The surface covered by this binder was mostly loop, with an exposed stretch of backbone flanked by acidic side chains and a few aromatic rings. It belonged to a DUF4431 domain-containing protein from Enterobacterales.

The target sequence: MLKEIWKSIFCFMIVFSSFSASATCLKEGDKVSLTGVVSEKLYYGPPGWGEDKANDEKLHEWILHLKQPLTCVTDADTDNQNWNQDVQLIMRDSNDYKANKSLLGKVVSIDGVIFLAETGYHMTPVLLDDAKFEVAGK

The starting design, a helical minibinder of 74 residues: GLEDLLDPRFRHDPRAREIFRERRERYREAYREYRRQTGGRPHTVAEVMRYLRRNVPYTLFISPGVVQRVMNSV

Structure prediction before any mutation:
């Protein structure tokens, strides 16, 4: 009798929590944790940005491939949904790239700050700035 | 110079952010023209990126990520 009431309240609270979490879009500056497969992809930078690959800077960017696309990200220009499934990672400490190299190709969880592509170095429309690997993803 | 704006630190600077927004507005205008020229068919990021590099100034800010933002806003 009392146990059944408690179970109903607990399940009801879980449903409300899930519903609340889905009510807001991500926005620039939000601190998040994302999970996916991390890989290193080759892009080309200055001066030709891919038009003169022999002389262009090679950019080895880390891309987190999410299991599902980000469904809602607020952009100052539009309320766009169904954004890209790939998120570029920016690690502020360059030593972190070396320290995490063994995780390439693996499922990882990454903490960081949402921001939107602004420059020629930004390969995905949504990026994760100040990215830090969670230990559990090893 | 404009090259300094590529430094990750400038994305938090309001002056740099305004320059980036102004560039995106010009890219958006150019992409609208491209859609008109091509009858509104679906486009790839790579295709639009090539069009923008040939048809707008200041191509230092053109990347797959920026182009996808532009395409999403039209």
């Amino acid at each position: 009798m009392l146990k059944e009431i408690w179970k109903s309240i607990f399940c009801f609270m879980i449903v409300f929590s899930s519903f609340s979490a889905s009510a807001t879009c991500l926005k620039e500056g939000d601190k998040v944790s994302l999970t996916g497969v991390v890989s290193e992809k080759l892009y080309y930078g200055p001066p030709g940005w891919g038009e003169d690959k022999a002389n262009d800077e090679k950019l080895h960017e880390w891309i987190l491939h999410l299991k599902q696309p980000l469904t809602c990200v607020t952009d100052a220009d539009t309320d766009n949904q169904n954004w890209n499934q790939d998120v570029q990672l920016i690690m502020r400490d360059s030593n972190d790239y070396k320290a995490n190299k063994s995780l390439l190709g693996k499922v990882v969880s990454i903490d960081g700050v949402i921001f939107l592509a602004e420059t020629g170095y930004h390969m995905t429309p949504v990026l994760l700035d100040d990215a830090k690997f969670e230990v559990a993803g090893k | 110079g404009l090259e300094d704006l590529l430094d990750p630190r400038f994305r938090h600077d309001p002056r740099a952010r305004e320059i980036f927004r102004e560039r995106r507005e010009r890219y958006r205008e150019a992409y609208r023209e491209y859609r008109r020229q091509t009858g509104g068919r679906p486009h790839t990021v790579a295709e639009v990126m090539r069009y923008l590099r040939r048809n707008v100034p200041y191509t230092l800010f053109i990347s797959p990520g920026v182009v996808q933002r532009v395409m999403n806003s039209v």

Every structure here was modelled, and every effect on binding was predicted from those models rather than measured.

At the start, the binder's fourth helix and the loop before it lay along target residues L116 to P125, with the other helices reaching the surrounding surface. Each variant made two substitutions in the working design, the best binder up to that point.

## Variant 1

In the presence of R69Y+S73Y, predicted binding was greatly diminished. On the binder's fourth helix, R69 had formed a salt bridge with target D75 and a hydrogen bond to the A117 backbone, while S73 rested on target T78. The tyrosine variant found no reliable placement, so neither ring could be singled out.

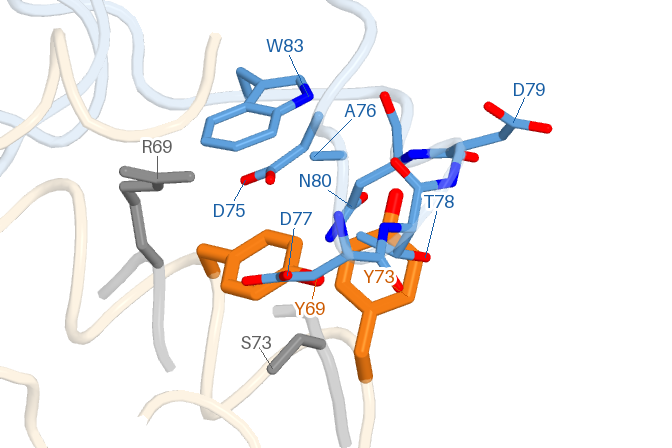
R69Y+S73Y overlaid on the earlier pose, with old side chains in gray, new ones in orange, and target residues including D75, T78 and W83 in blue. Only one of the repeated predictions is pictured each time, with dashes for its possible hydrogen bonds; only those that persist from model to model count as bonds in the text.

## Variant 2

For V66L+R69F, the model expected binding to fall sharply. Within the same helix, leucine lost valine's contact with target T119. Phenylalanine lay against target W83, L116 and P125 but gave up arginine's polar bonds, suggesting that hydrophobic packing could not replace them.

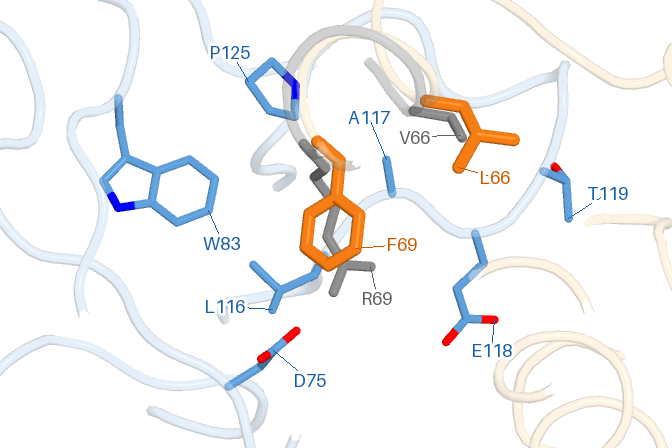
V66L+R69F beside target D75, W83, L116 and T119.

## Variant 3

The sequence containing F61H+G65Q was predicted to bind far more loosely. Binder loop residue F61 had touched target T119, and binder G65 had made backbone hydrogen bonds with target H122 and M123. No dependable pose emerged; perhaps backbones that close left no room for glutamine.

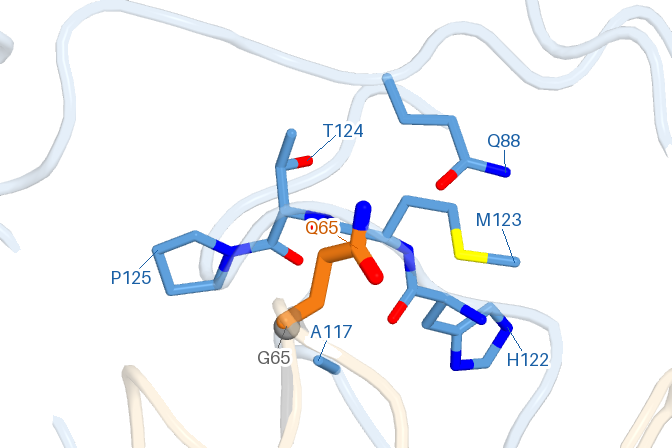
G65Q overlaid on the earlier pose, near target H122 and M123.

## Variant 4

With R53Y+P64G, modelled binding appeared much weaker. The binder's third helix lost its contact between R53 and target W49, while glycine only grazed target M123, where proline had packed. The binder shifted, possibly because both supports had weakened together.

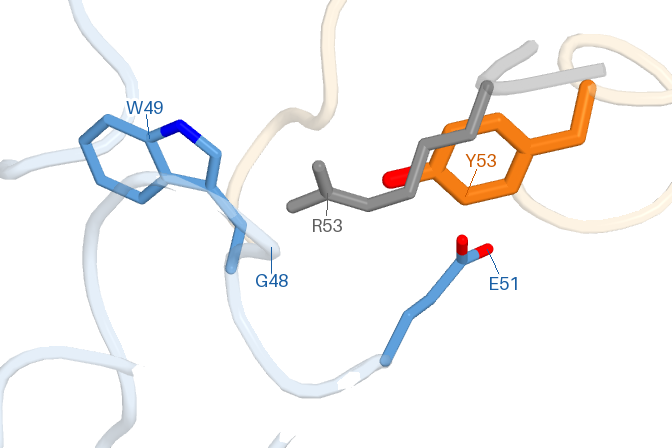
R53Y near target G48, W49 and E51.

## Variant 5

For R11F+R24K, binding was expected to fall. On the binder's first helix, phenylalanine still met target F115 but could not keep the salt bridge to D129. On the second, lysine paired with target D75 as well as D77, making the lost charge at position 11 the likelier cost.

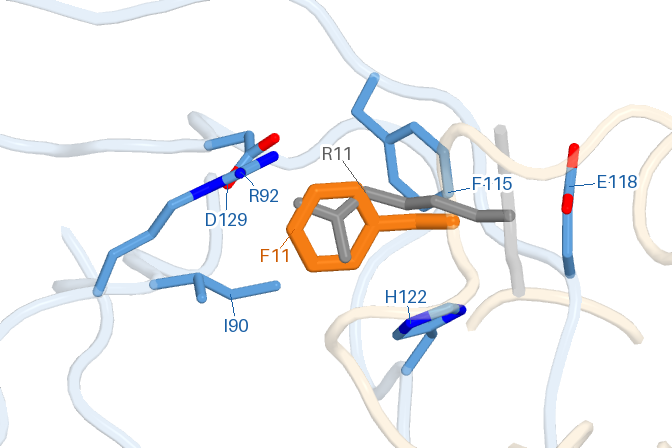
R11F among target R92, F115 and D129.

## Variant 6

The sequence carrying L60Y+R69Y bound much more loosely in the model. Binder Y60 preserved the loop's contacts with target W49 and G120. Binder Y69 hydrogen-bonded to the backbone of target D75, but the salt bridge was gone, as were those from the second helix to target D77. A neutral ring seemed ill suited to this acidic patch.

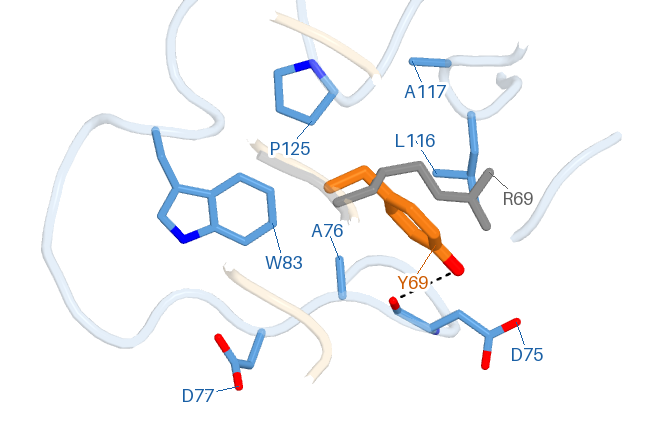
R69Y beside target D75, A76, D77 and L116.

## Variant 7

In the presence of R24V+G65K, predicted binding dropped steeply. Valine removed the charge that had paired with target D77, and lysine put a long side chain where glycine had met the target backbone. Crowding was again plausible, though there was no trustworthy pose to confirm it.

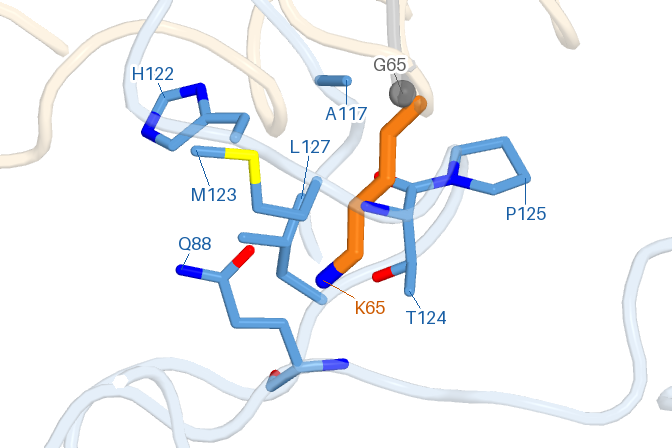
G65K overlaid on the earlier pose, near target H122, M123 and P125.

## Variant 8

For E25D+F61Y, the model expected a large fall in binding. The shorter acid on the second helix no longer sat near target D77, which should have eased repulsion. Yet tyrosine only brushed target T119 and G120, and the binder moved, perhaps because the added hydroxyl fitted poorly.

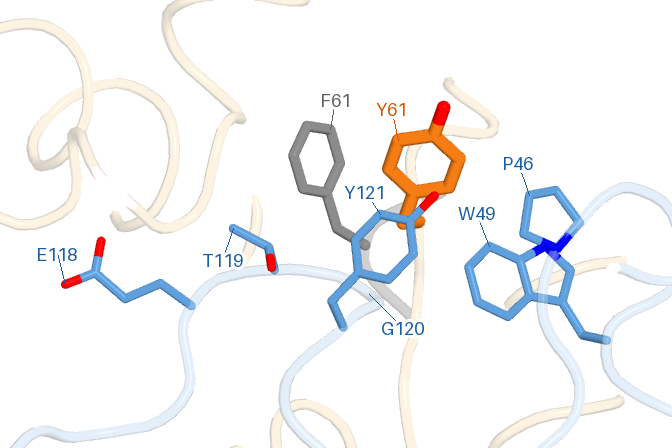
F61Y near target W49, T119 and G120.

## Variant 9

The sequence containing L6Q+V66A was predicted to bind more loosely. Leucine on the first helix had touched target W49, T119 and Y121; glutamine kept only T119. Alanine retained target A117 and E118 but lost T119. Both substitutions appeared to thin the packing.

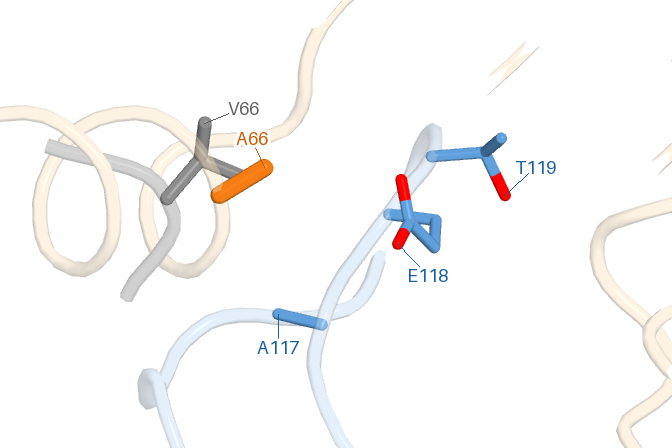
V66A against target A117, E118 and T119.

## Variant 10

With R11F+Q68N, computed binding was diminished. Asparagine kept the fourth helix's contact with target P125. Phenylalanine now lay on target E118 and H122, leaving F115 and the D129 salt bridge behind. A new hydrogen bond from binder H12 to target D129 apparently did not compensate.

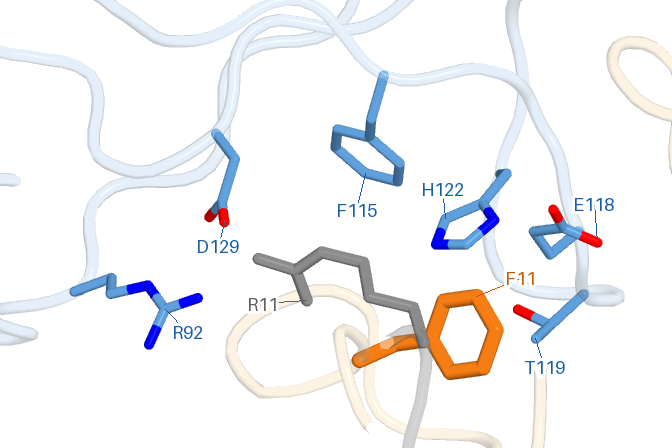
R11F among target F115, E118, H122 and D129.

## Variant 11

For R24F+S63N, binding was expected to fall a long way. Binder R24 had paired with target D77, and binder S63 had hydrogen-bonded to the backbone of target T119 and H122. Asparagine may have been too large for that niche, but the model could not place the variant with confidence.

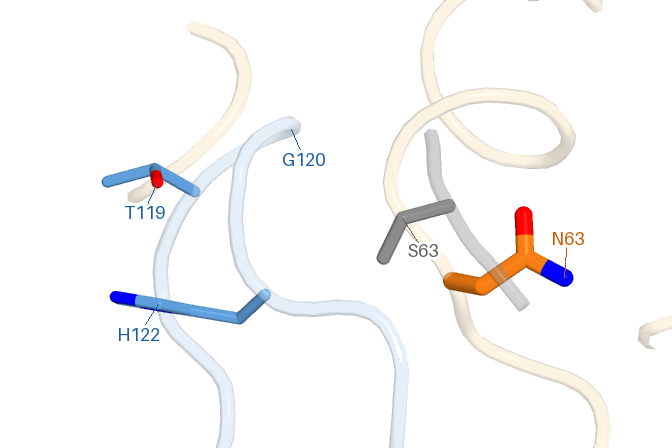
S63N beside target T119, G120 and H122.

## Variant 12

The sequence containing P8N+F61T was predicted to bind more tightly, and became the working design. On the first helix, asparagine lightly touched target I90 and H122, where proline had made no lasting contact. Threonine kept the packing on target T119 with less bulk, and binder N72 gained a hydrogen bond to target N82. Either substitution could have contributed.

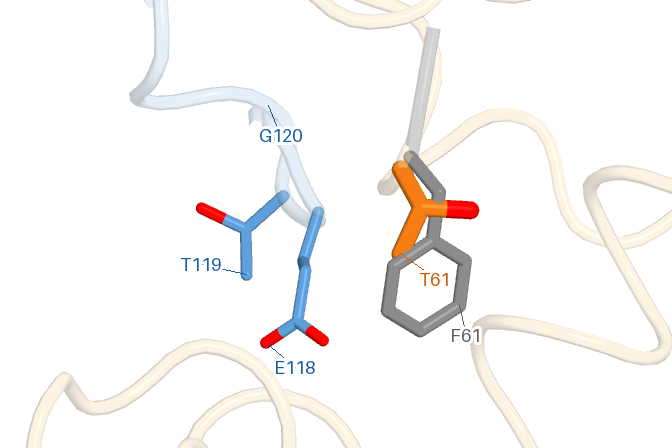
F61T beside target E118, T119 and G120.

## Variant 13

In the presence of R21P+R69K, predicted binding was greatly reduced. Binder R21 had only skimmed target D77, whereas binder R69 now bridged target D75 and D77. No reliable pose remained. Lysine kept the charge without arginine's branched hydrogen-bonding group, and proline may have disrupted the second helix.

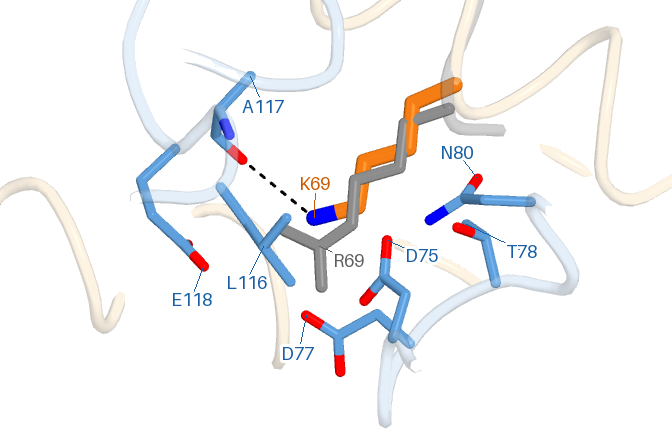
R69K near target D75, D77 and A117.

## Variant 14

For D7N+R11K, the model expected binding to rise, and both substitutions joined the working design. Asparagine settled against target Y121, where aspartate had lacked a steady partner. Lysine kept target F115 and D129 and added a salt bridge to D130. Together with the phenylalanine variants, this suggested a preference for positive charge at binder position 11.

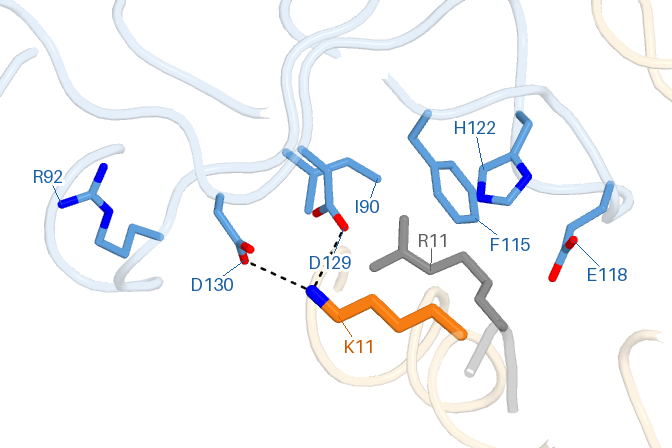
R11K beside target F115, D129 and D130.

## Variant 15

The sequence carrying R24K+R53E bound far more loosely in the model. This time lysine lost the salt bridge to target D77 and merely grazed E118, while glutamate abandoned target W49. Arginine can stack against a tryptophan ring, an arrangement that suits a carboxylate poorly.

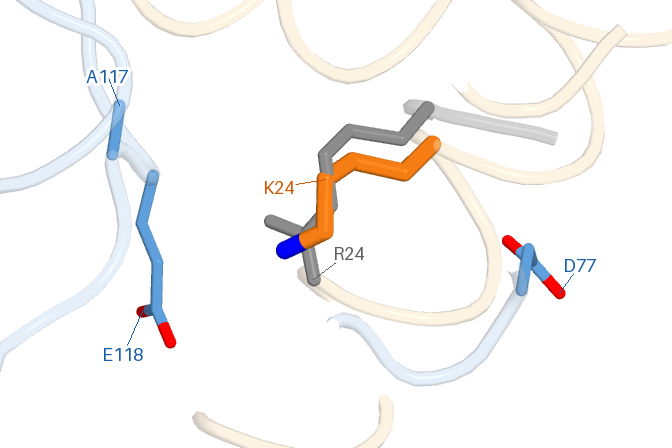
R24K near target D77, A117 and E118.

## Variant 16

With D4E+R53A, modelled binding appeared greatly diminished. Binder D4, on the first helix, had hydrogen-bonded to target Y97, and binder R53 had leaned on target W49. Neither replacement held a contact. The binder shifted, and its K11 lost both salt bridges.

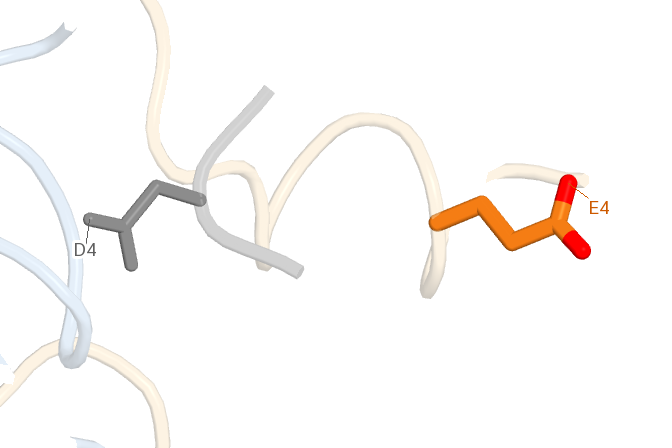
D4E with the old binder overlaid on the new pose and no target residue close enough to draw.

## Variant 17

For L2G+N72D, binding was expected to fall. Glycine removed a faint contact between the binder's N-terminal loop and target S94 and Y97. Aspartate lost the fourth helix's hydrogen bonds to target N80 and N82, plausibly the greater cost, since its side chain cannot donate as an amide does.

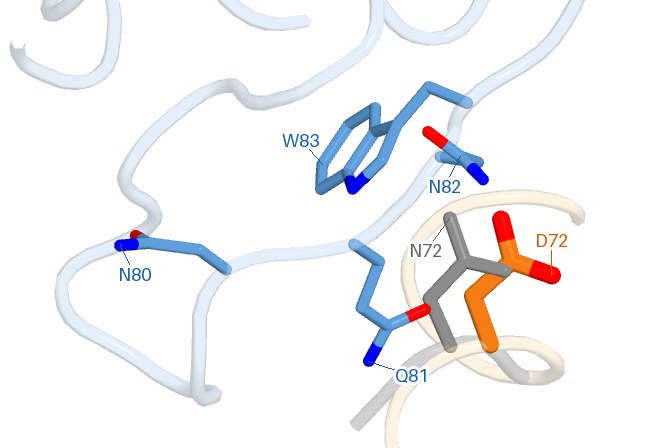
N72D near target N80, N82 and W83.

## Variant 18

The sequence containing N8I+F20K was predicted to bind much more loosely. Isoleucine packed against target I90, F115 and D129 but forfeited the hydrogen bond to H122. On the second helix, lysine gained a salt bridge to target E28 and lost phenylalanine's contact with T119. The pose moved, and the new contacts apparently could not make up for the old.

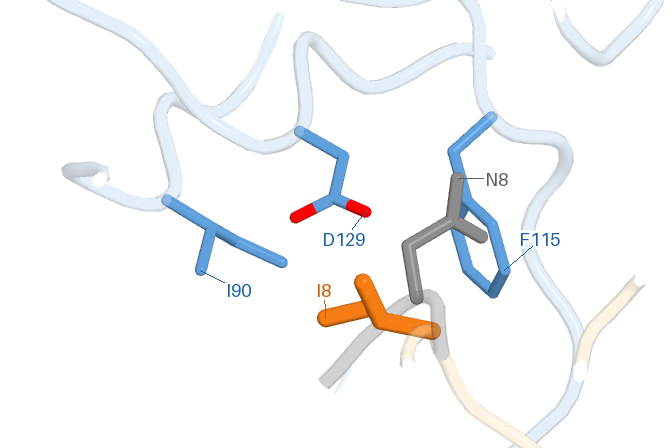
N8I near target I90, F115 and D129, with the old binder overlaid on the new pose.

## What the predictions favored

The best design carried P8N+F61T and D7N+R11K, and was predicted to bind far better than the start, with a confidently modelled interface.

Its sequence: GLEDLLNNRFKHDPRAREIFRERRERYREAYREYRRQTGGRPHTVAEVMRYLRRNVPYTLTISPGVVQRVMNSV

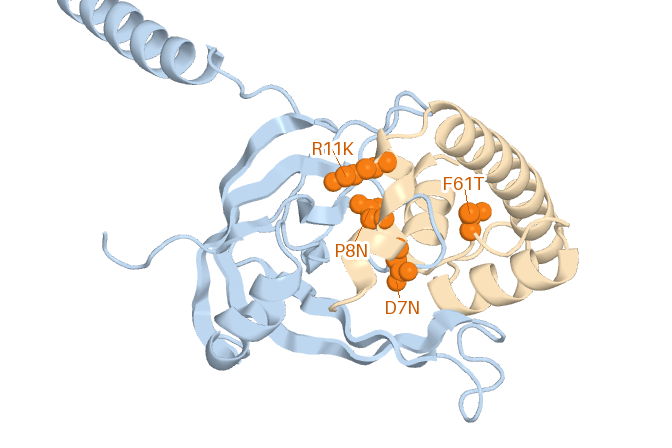
The final complex, with the target in pale blue, the binder in pale orange, and side chains that differ from the start as orange spheres.

Because substitutions came in pairs, the preferences at single positions remained inferences. At the center, the predictions favored small binder residues, S63 and G65, bonding to the backbone of the target's T119 to M123 loop. Around them, binder F20, P64 and V66 supplied nonpolar packing, and compact threonine sufficed at position 61.

Farther out, they favored positive side chains: binder R69 facing target D75 and D77, R24 facing target D77, K11 facing target D129 and D130, and R53 resting on target W49. Polar binder residues D4, N7, N8 and N72 completed the rim.

The changes to avoid, by these predictions, were added bulk at binder positions 63 and 65, replacement of arginine at 53 or 69, and trading a salt bridge to the target's acidic patches for an aromatic ring.